Editing an antibody against an MmcQ/YjbR family protein

A glutamate on one of the target's helices offers its carboxylate to a loop of the antibody's heavy chain. The target is an MmcQ/YjbR family DNA-binding protein from Planctomycetota, possibly a single domain of it, and the binder is an antibody Fv. All structures here are computer models, and every effect on binding is predicted from them, not measured.

Target: MSPSAYRKLALALPETIEHEHMGHPDFRVGGRIFATLRPDAGLGMVRLFPAQQAEFVTQAPKVFSPVPGGWGQRGATYILLKPARAASVKAALLTAWLNTAPAKLIKKFQSGQ

Starting antibody: VH: QVQLQESGPGLVAPSQSLSITCTVSGFSLSVFGVNWVRQPPGKGLEWLGMILALGSTSYNSALKSRLSISKDNSKSQVFLKMNSLHTDDTARYYCARLIFRGFDYWGQGTTLTVSS VL: DIVLTQSPASLSASVGETVTITCRASGNIYKYLAWYQQKQGKSPQLLVYYADNLEDGVPSRFSGSGSGTQYSLKINSLQPDDFGSYYCQHIYSAPLTFGGGTKLEIK

Backbone model:
Amino acid sequence: MSPSAYRKLALALPETIEHEHMGHPDFRVGGRIFATLRPDAGLGMVRLFPAQQAEFVTQAPKVFSPVPGGWGQRGATYILLKPARAASVKAALLTAWLNTAPAKLIKKFQSGQ
Amino acid sequence: QVQLQESGPGLVAPSQSLSITCTVSGFSLSVFGVNWVRQPPGKGLEWLGMILALGSTSYNSALKSRLSISKDNSKSQVFLKMNSLHTDDTARYYCARLIFRGFDYWGQGTTLTVSS
Amino acid sequence: DIVLTQSPASLSASVGETVTITCRASGNIYKYLAWYQQKQGKSPQLLVYYADNLEDGVPSRFSGSGSGTQYSLKINSLQPDDFGSYYCQHIYSAPLTFGGGTKLEIK
Repeated sequence: MSPSAYRKLALALPETIEHEHMGHPDFRVGGRIFATLRPDAGLGMVRLFPAQQAEFVTQAPKVFSPVPGGWGQRGATYILLKPARAASVKAALLTAWLNTAPAKLIKKFQSGQ
Repeated sequence: QVQLQESGPGLVAPSQSLSITCTVSGFSLSVFGVNWVRQPPGKGLEWLGMILALGSTSYNSALKSRLSISKDNSKSQVFLKMNSLHTDDTARYYCARLIFRGFDYWGQGTTLTVSS
Repeated sequence: DIVLTQSPASLSASVGETVTITCRASGNIYKYLAWYQQKQGKSPQLLVYYADNLEDGVPSRFSGSGSGTQYSLKINSLQPDDFGSYYCQHIYSAPLTFGGGTKLEIK
């Protein structure tokens, strides 16, 4: 998928706000980053738990990989956008959003399901 | 409201197999993972395994050869199967929802007794 | 597998005292550590997440701390309602192991 499509998927999550620092968009909920985008590299990044990261990497190793170093050890996960399918990216972004969103917002999201 | 409820056979003979069902409501199994935990009488909590949103499973290392976890997202059910039961498997069995905070919602648990 | 060593295994204290329970991990868990309270005959309840954050509705006399491999739960001004068992758990990587538990008895 394109970086533009990834950006649209991230912003579709409730109360998501885009910030930009040095040409690298980040996506926040409740003031905290849950995802980033590097358009020049064709990479997304989502903040997962290590157990969640392992699930995504195992299911789609050509798309998902740990960020190198300490960030990856704590669950930060790259998404290679070119081969990525919308369903997989939506699942990863929703998972990261749920890890980061305030509890009150998560409850509101659940009741709307 | 988020709820989890375990249901199982109550009493099973040794060497038989166990099947316990966790029925969930108020959240989607396609979004949240579910974990199984047991507690023998008078003893501590033991993590058994989990099934995550995409269907990946992980198991307690000592019990892995005897455990299987599966789910049916459309029925909102998670299944625990355990083969080759011993009397030491007598415990209260819980299912719990996993989020970044840990296990935020737990079922009431169901008691399994393994006895001849 | 990461092993959690919880201590003490049991503890008796009077109302109004301050108690501390410790949890040591066999490897770095990066604050992916939760604390649970279990009252007799009930399911466990989440108290503390990410080592030092209180779950909604938990009294402020509870506090968690730690990083790396060393973590603790502190209960100030112990109340009768605090009687029960306490467990640490890590959610860093599978298996998501529990500590051995601490039985807190009120004198």

Numbering is sequential along each chain. Antibody residues are marked heavy or light, and all others, such as that glutamate, E55, belong to the target. Each mutant is built on and compared with the running best, initially the starting antibody.

What happens with heavy L52R and light Y30F? Heavy L52, in CDR-H2, packs against E55, and light Y30, in CDR-L1, against R74. Predicted affinity decreases sharply, and the pair is dropped. The model cannot place this mutant reliably. Arginine might seem a natural partner for glutamate, but its length may crowd the loop, and neither edit is tested alone.

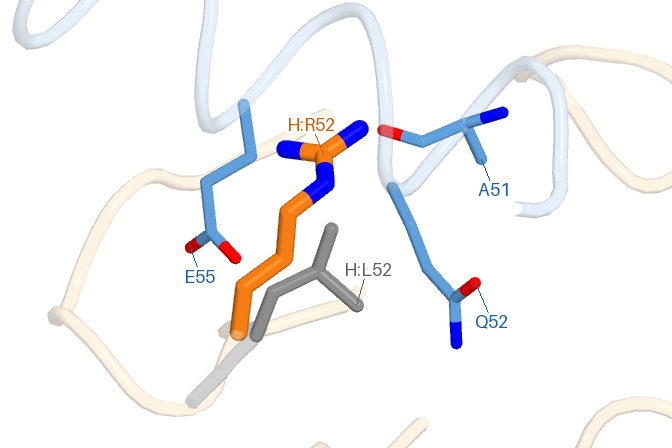
Heavy L52R, laid onto the earlier pose near target A51, Q52 and E55, with the old side chain gray, the new one orange and target residues blue. The close-ups each come from a single predicted structure, whose polar contacts are dashed; the text follows the consensus of the predictions, so the two can differ.

What does heavy F100E do to the starting antibody? The phenylalanine, in CDR-H3, rests against F49 and N99. The edit is predicted to destabilize the complex and is not kept. Glutamate still meets F49 but loses N99, and in this setting it may bury a charge without compensation.

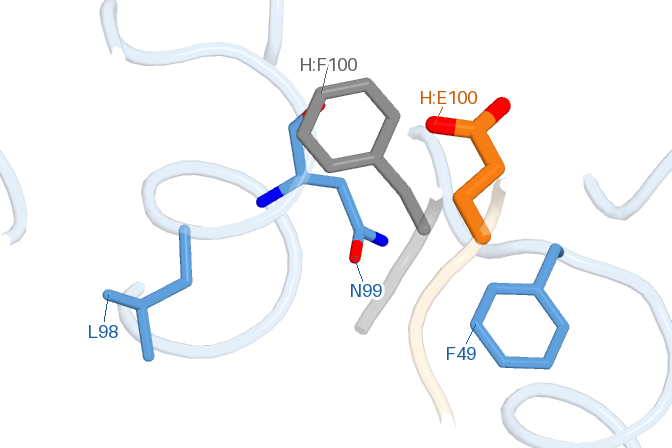
Heavy F100E beside target F49, L98 and N99.

How do heavy V31F and heavy F100L fare together? Heavy V31, in CDR-H1, touches the helical L94, while heavy F100 lies on F49 and N99. A large decrease in predicted affinity rules the pair out. No dependable pose emerges. Both edits stay hydrophobic, so shape may be the problem, though it is unclear at which position.

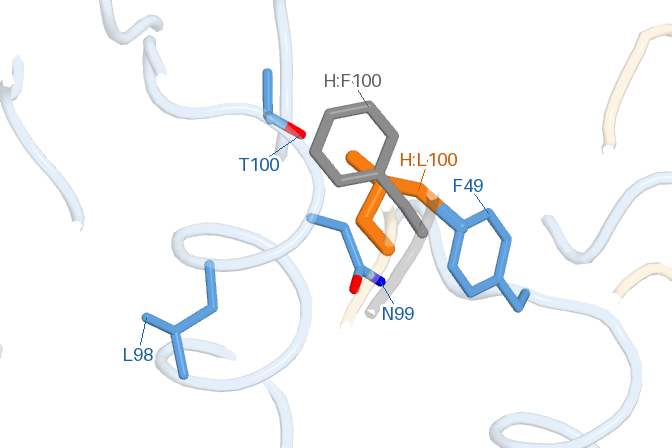
Heavy F100L beside target F49, L98, N99 and T100.

What about light D56F with light Y92T? Light D56, in CDR-L2, only grazes A103. Light Y92, in CDR-L3, packs against P50 and hydrogen-bonds to the backbone of Q73. Predicted affinity decreases, so the running best stands. The new phenylalanine finds no lasting partner, and the threonine trades the tyrosine's contacts for a backbone-to-backbone hydrogen bond with A51. Losing the ring over P50 is a plausible cost.

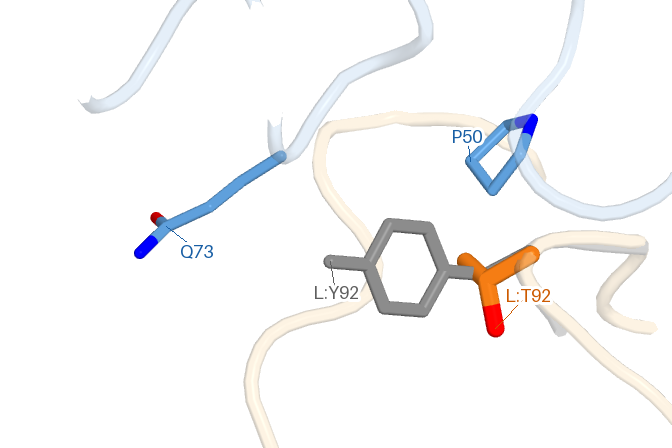
Light Y92T with target P50 and Q73.

What comes of heavy G55M with light Y30F? The glycine's backbone hydrogen-bonds to E55, and the tyrosine lies against R74. Predicted affinity is essentially unchanged, and neither edit is adopted. Methionine merely brushes E55, while phenylalanine packs against Q73 and R74. Light Y30F thus appears tolerable, which casts suspicion on heavy L52R in the first mutant.

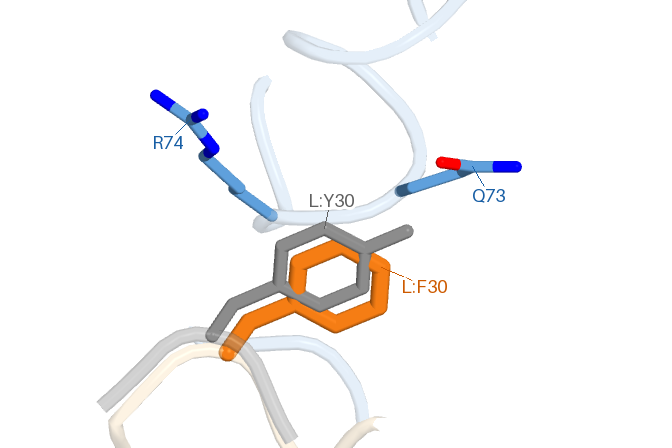
Light Y30F with target Q73 and R74.

What if heavy F32Y and light Y32F move a hydroxyl from one chain to the other? Heavy F32 packs against L98. Light Y32 covers F49 and P50 and hydrogen-bonds to the backbone of R74. The pair is predicted to stabilize the complex and becomes the running best. Heavy Y32 keeps L98 and adds a hydrogen bond to Q110, light F32 packs against F49, P50 and R74, and the backbone of heavy A53 gains a bond to E55. The hydroxyl may be better used near Q110, but the edits share the credit.

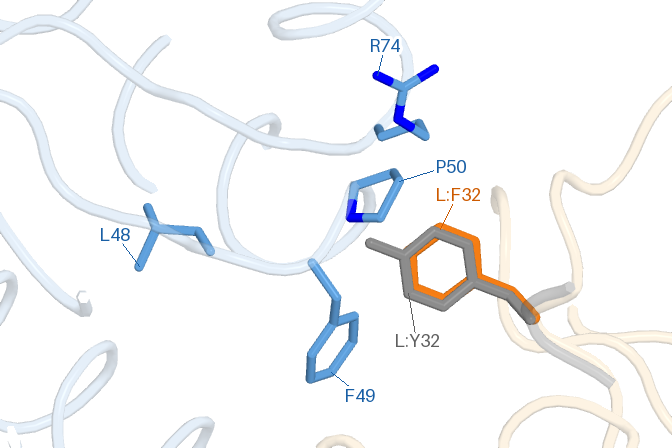
Light Y32F among target L48, F49, P50 and R74.

What does the isomer swap heavy I99L do? This CDR-H3 isoleucine makes only glancing contact with F49. Predicted affinity decreases, and isoleucine stays. Leucine has no persistent contact with the target, and heavy S56 loses a hydrogen bond to Q59 that it makes in the running best. Branching next to the backbone may help shape the loop, though the contacts do not establish this.

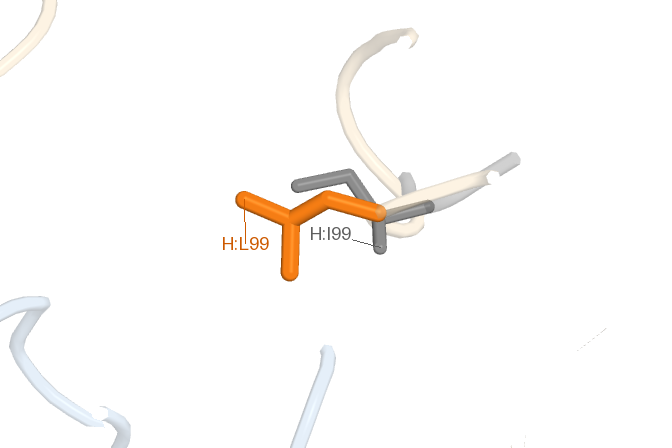
Heavy I99L, with no target residue close enough to be drawn.

What follows from heavy R97G? The arginine, at the base of CDR-H3, just reaches Q110. The predicted stability of the complex is about the same, so the edit is not taken up. Glycine has no stable target contact, and the pose shifts. Heavy L52 now meets A51, heavy R101 bonds to the backbone of A101, and light I91 meets F49. Meanwhile heavy A53 and heavy S56 lose their bonds to E55 and Q59 respectively, and heavy L98 leaves F49. Gains and losses seem to cancel.

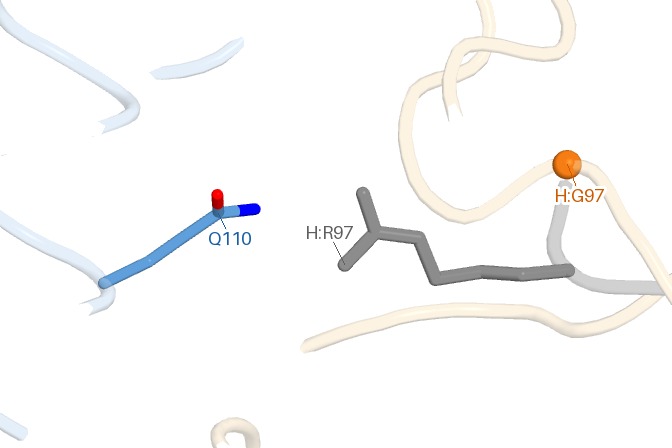
Heavy R97G near target Q110.

How does heavy Y32F combine with heavy A53L? The tyrosine touches L98 and bonds to Q110, and the alanine's backbone bonds to E55. Predicted affinity holds roughly level, and the running best is retained. Phenylalanine keeps L98 but cannot bond to Q110, while leucine keeps the E55 bond and reaches F56. Either the new packing offsets the lost bond, or neither matters much.

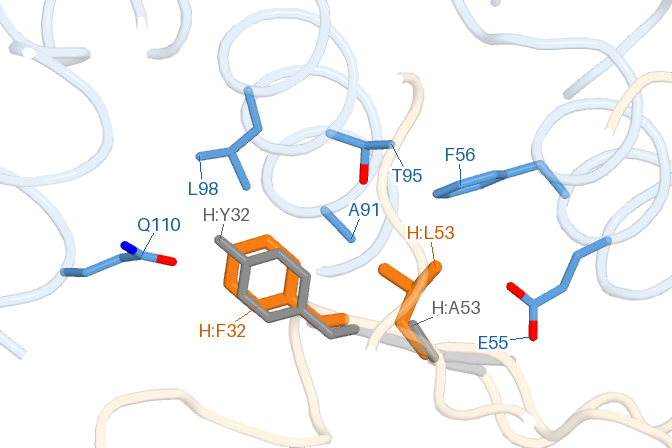
Heavy Y32F and heavy A53L with target E55, F56, A91, T95, L98 and Q110.

What is the effect of heavy A53P with heavy R101Q? Heavy A53 bonds to E55 through its backbone, and heavy R101, in CDR-H3, has no regular target partner. The pair is predicted to destabilize the complex greatly and is discarded. Its pose is too uncertain to read. Proline lacks a backbone NH to donate and glutamine removes a positive charge, so either could contribute.

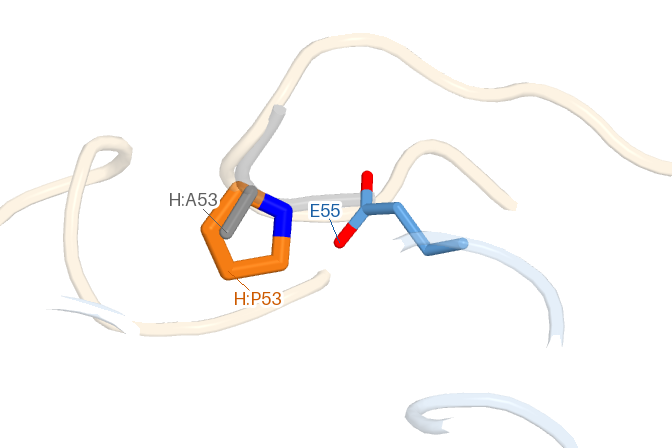
Heavy A53P beside target E55.

What happens when heavy Y32L and light Y92L turn tyrosines into leucines? The heavy tyrosine contacts L98 and Q110, and the light one P50 and the backbone of Q73. Predicted affinity decreases steeply, and both tyrosines remain. The model settles on no trustworthy arrangement. Leucine offers neither a flat ring nor a hydroxyl, so both sides of the interface may loosen at once.

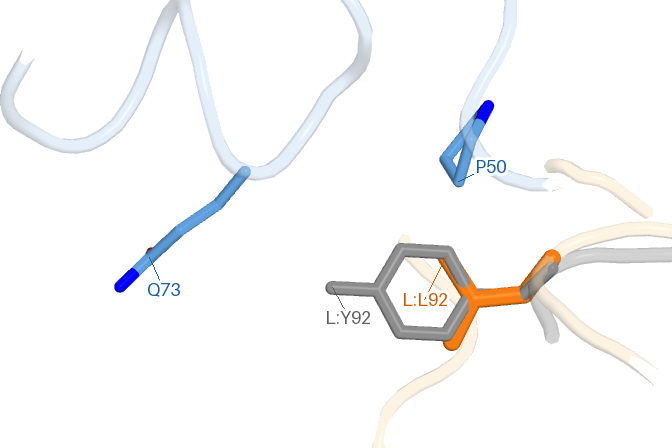
Light Y92L with target P50 and Q73.

How does the antibody respond to heavy L54F and heavy F100Y? Heavy L54 nestles among E55, F56 and Q59, with backbone hydrogen bonds to E55 and Q59. Heavy F100 contacts F49 and N99. This mutant is predicted to destabilize the complex severely and is set aside. With no reliable pose, the cause is uncertain, but both side chains grow, and a rigid ring may not fit the leucine's niche.

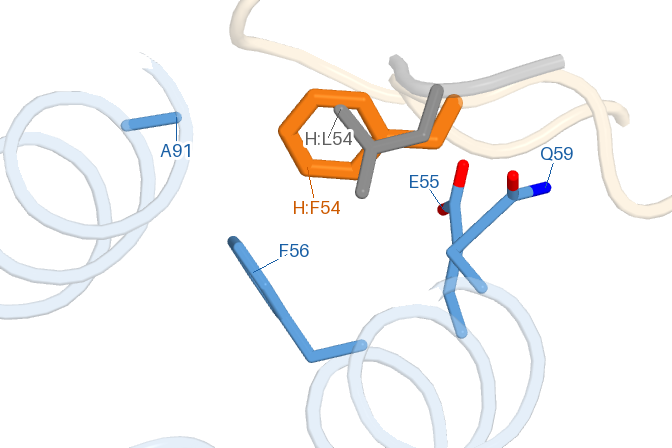
Heavy L54F among target E55, F56, Q59 and A91.

What does light Y92K do alone? The tyrosine lies on P50 and bonds to the backbone of Q73. Predicted affinity decreases, and the edit is left behind. Lysine still touches P50 and bonds to Q73, but heavy V31 loses L94 and heavy Y32 loses L98. A flexible chain may brace the antibody less well than a ring, in keeping with the threonine and leucine mutants.

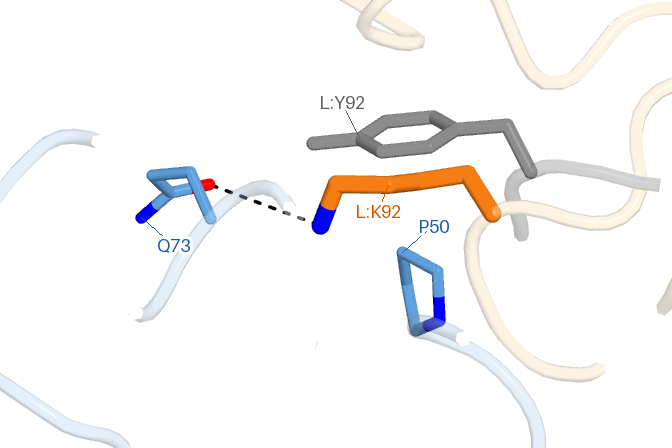
Light Y92K with target P50 and Q73.

What does heavy F100E do alongside heavy Y32 and light F32? As before, the phenylalanine rests against F49 and N99. This time the edit is predicted to stabilize the complex, and it joins the running best. Glutamate now keeps both contacts. The earlier edits may position it differently, though these contacts hardly explain a gain over phenylalanine.

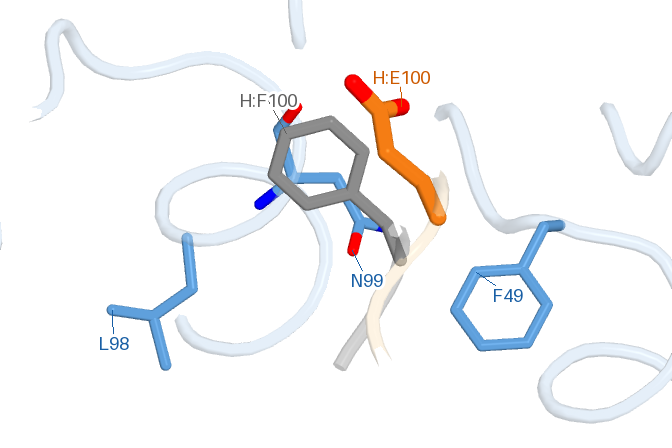
Heavy F100E beside target F49, L98 and N99.

What about heavy V31L with heavy I99V? Heavy V31 now touches both L94 and L98, and heavy I99 skims F49. Predicted affinity increases, and both edits are carried forward. The new residues keep the same partners, while heavy E100 gives up N99 and forms a salt bridge with R47, on a target strand. Leucine may fill the hydrophobic patch better, and valine preserves isoleucine's branching, but their shares cannot be separated.

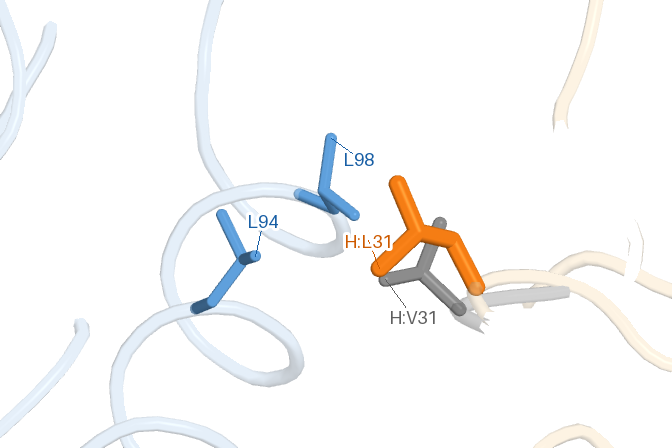
Heavy V31L against target L94 and L98.

What results from heavy A53P with light L96F? Heavy A53 by now only brushes E55, and light L96, in CDR-L3, has no sustained target contact. Predicted affinity decreases, so neither edit is kept. Proline still grazes E55, and phenylalanine just reaches A51. These faint contacts explain little, although both mutants with this proline fare worse, which hints at loop strain.

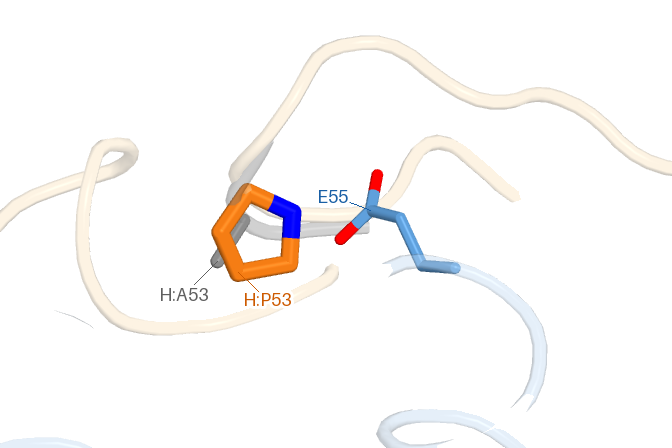
Heavy A53P beside target E55.

Which design is best overall? It carries heavy V31L, F32Y, I99V and F100E with light Y32F. Its predicted affinity is far above that of the start, and its interface is modelled with confidence.

Final antibody: VH: QVQLQESGPGLVAPSQSLSITCTVSGFSLSLYGVNWVRQPPGKGLEWLGMILALGSTSYNSALKSRLSISKDNSKSQVFLKMNSLHTDDTARYYCARLVERGFDYWGQGTTLTVSS VL: DIVLTQSPASLSASVGETVTITCRASGNIYKFLAWYQQKQGKSPQLLVYYADNLEDGVPSRFSGSGSGTQYSLKINSLQPDDFGSYYCQHIYSAPLTFGGGTKLEIK

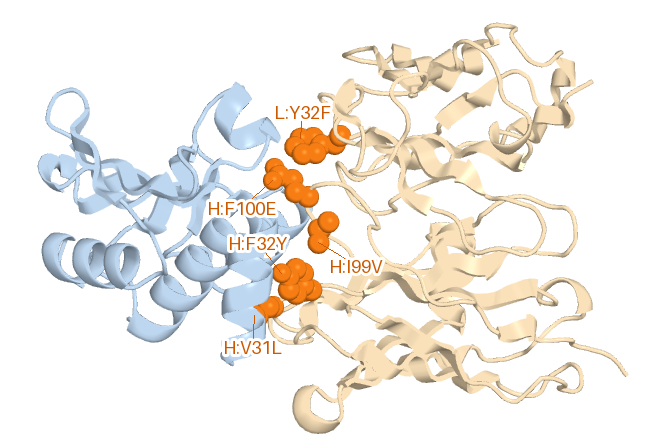
The whole final complex, with the target pale blue, the antibody pale orange and side chains that differ from the start as orange spheres.

What, then, does this target want from a binder? Along E55, F56 and Q59, the predictions favor leucines at heavy 52 and 54, backbone hydrogen bonds from heavy 54 to 56, and the hydroxyl of heavy S56. They favor an aliphatic side chain at heavy 31 against L94 and L98, and a tyrosine at heavy 32 that can reach Q110. Around P50, Q73 and R74, they favor rings at light 30, 32 and 92. Near F49, they favor leucine at heavy 98, isoleucine or valine at heavy 99, and glutamate at heavy 100, which pairs with R47 in the final model but helps only in the edited background.

The predictions argue against replacing light Y92 or putting leucine at heavy 99. More tentatively, since these edits come only in pairs, they disfavor arginine at heavy 52, proline at heavy 53, phenylalanine at heavy 31 or 54, and leucine at heavy 32.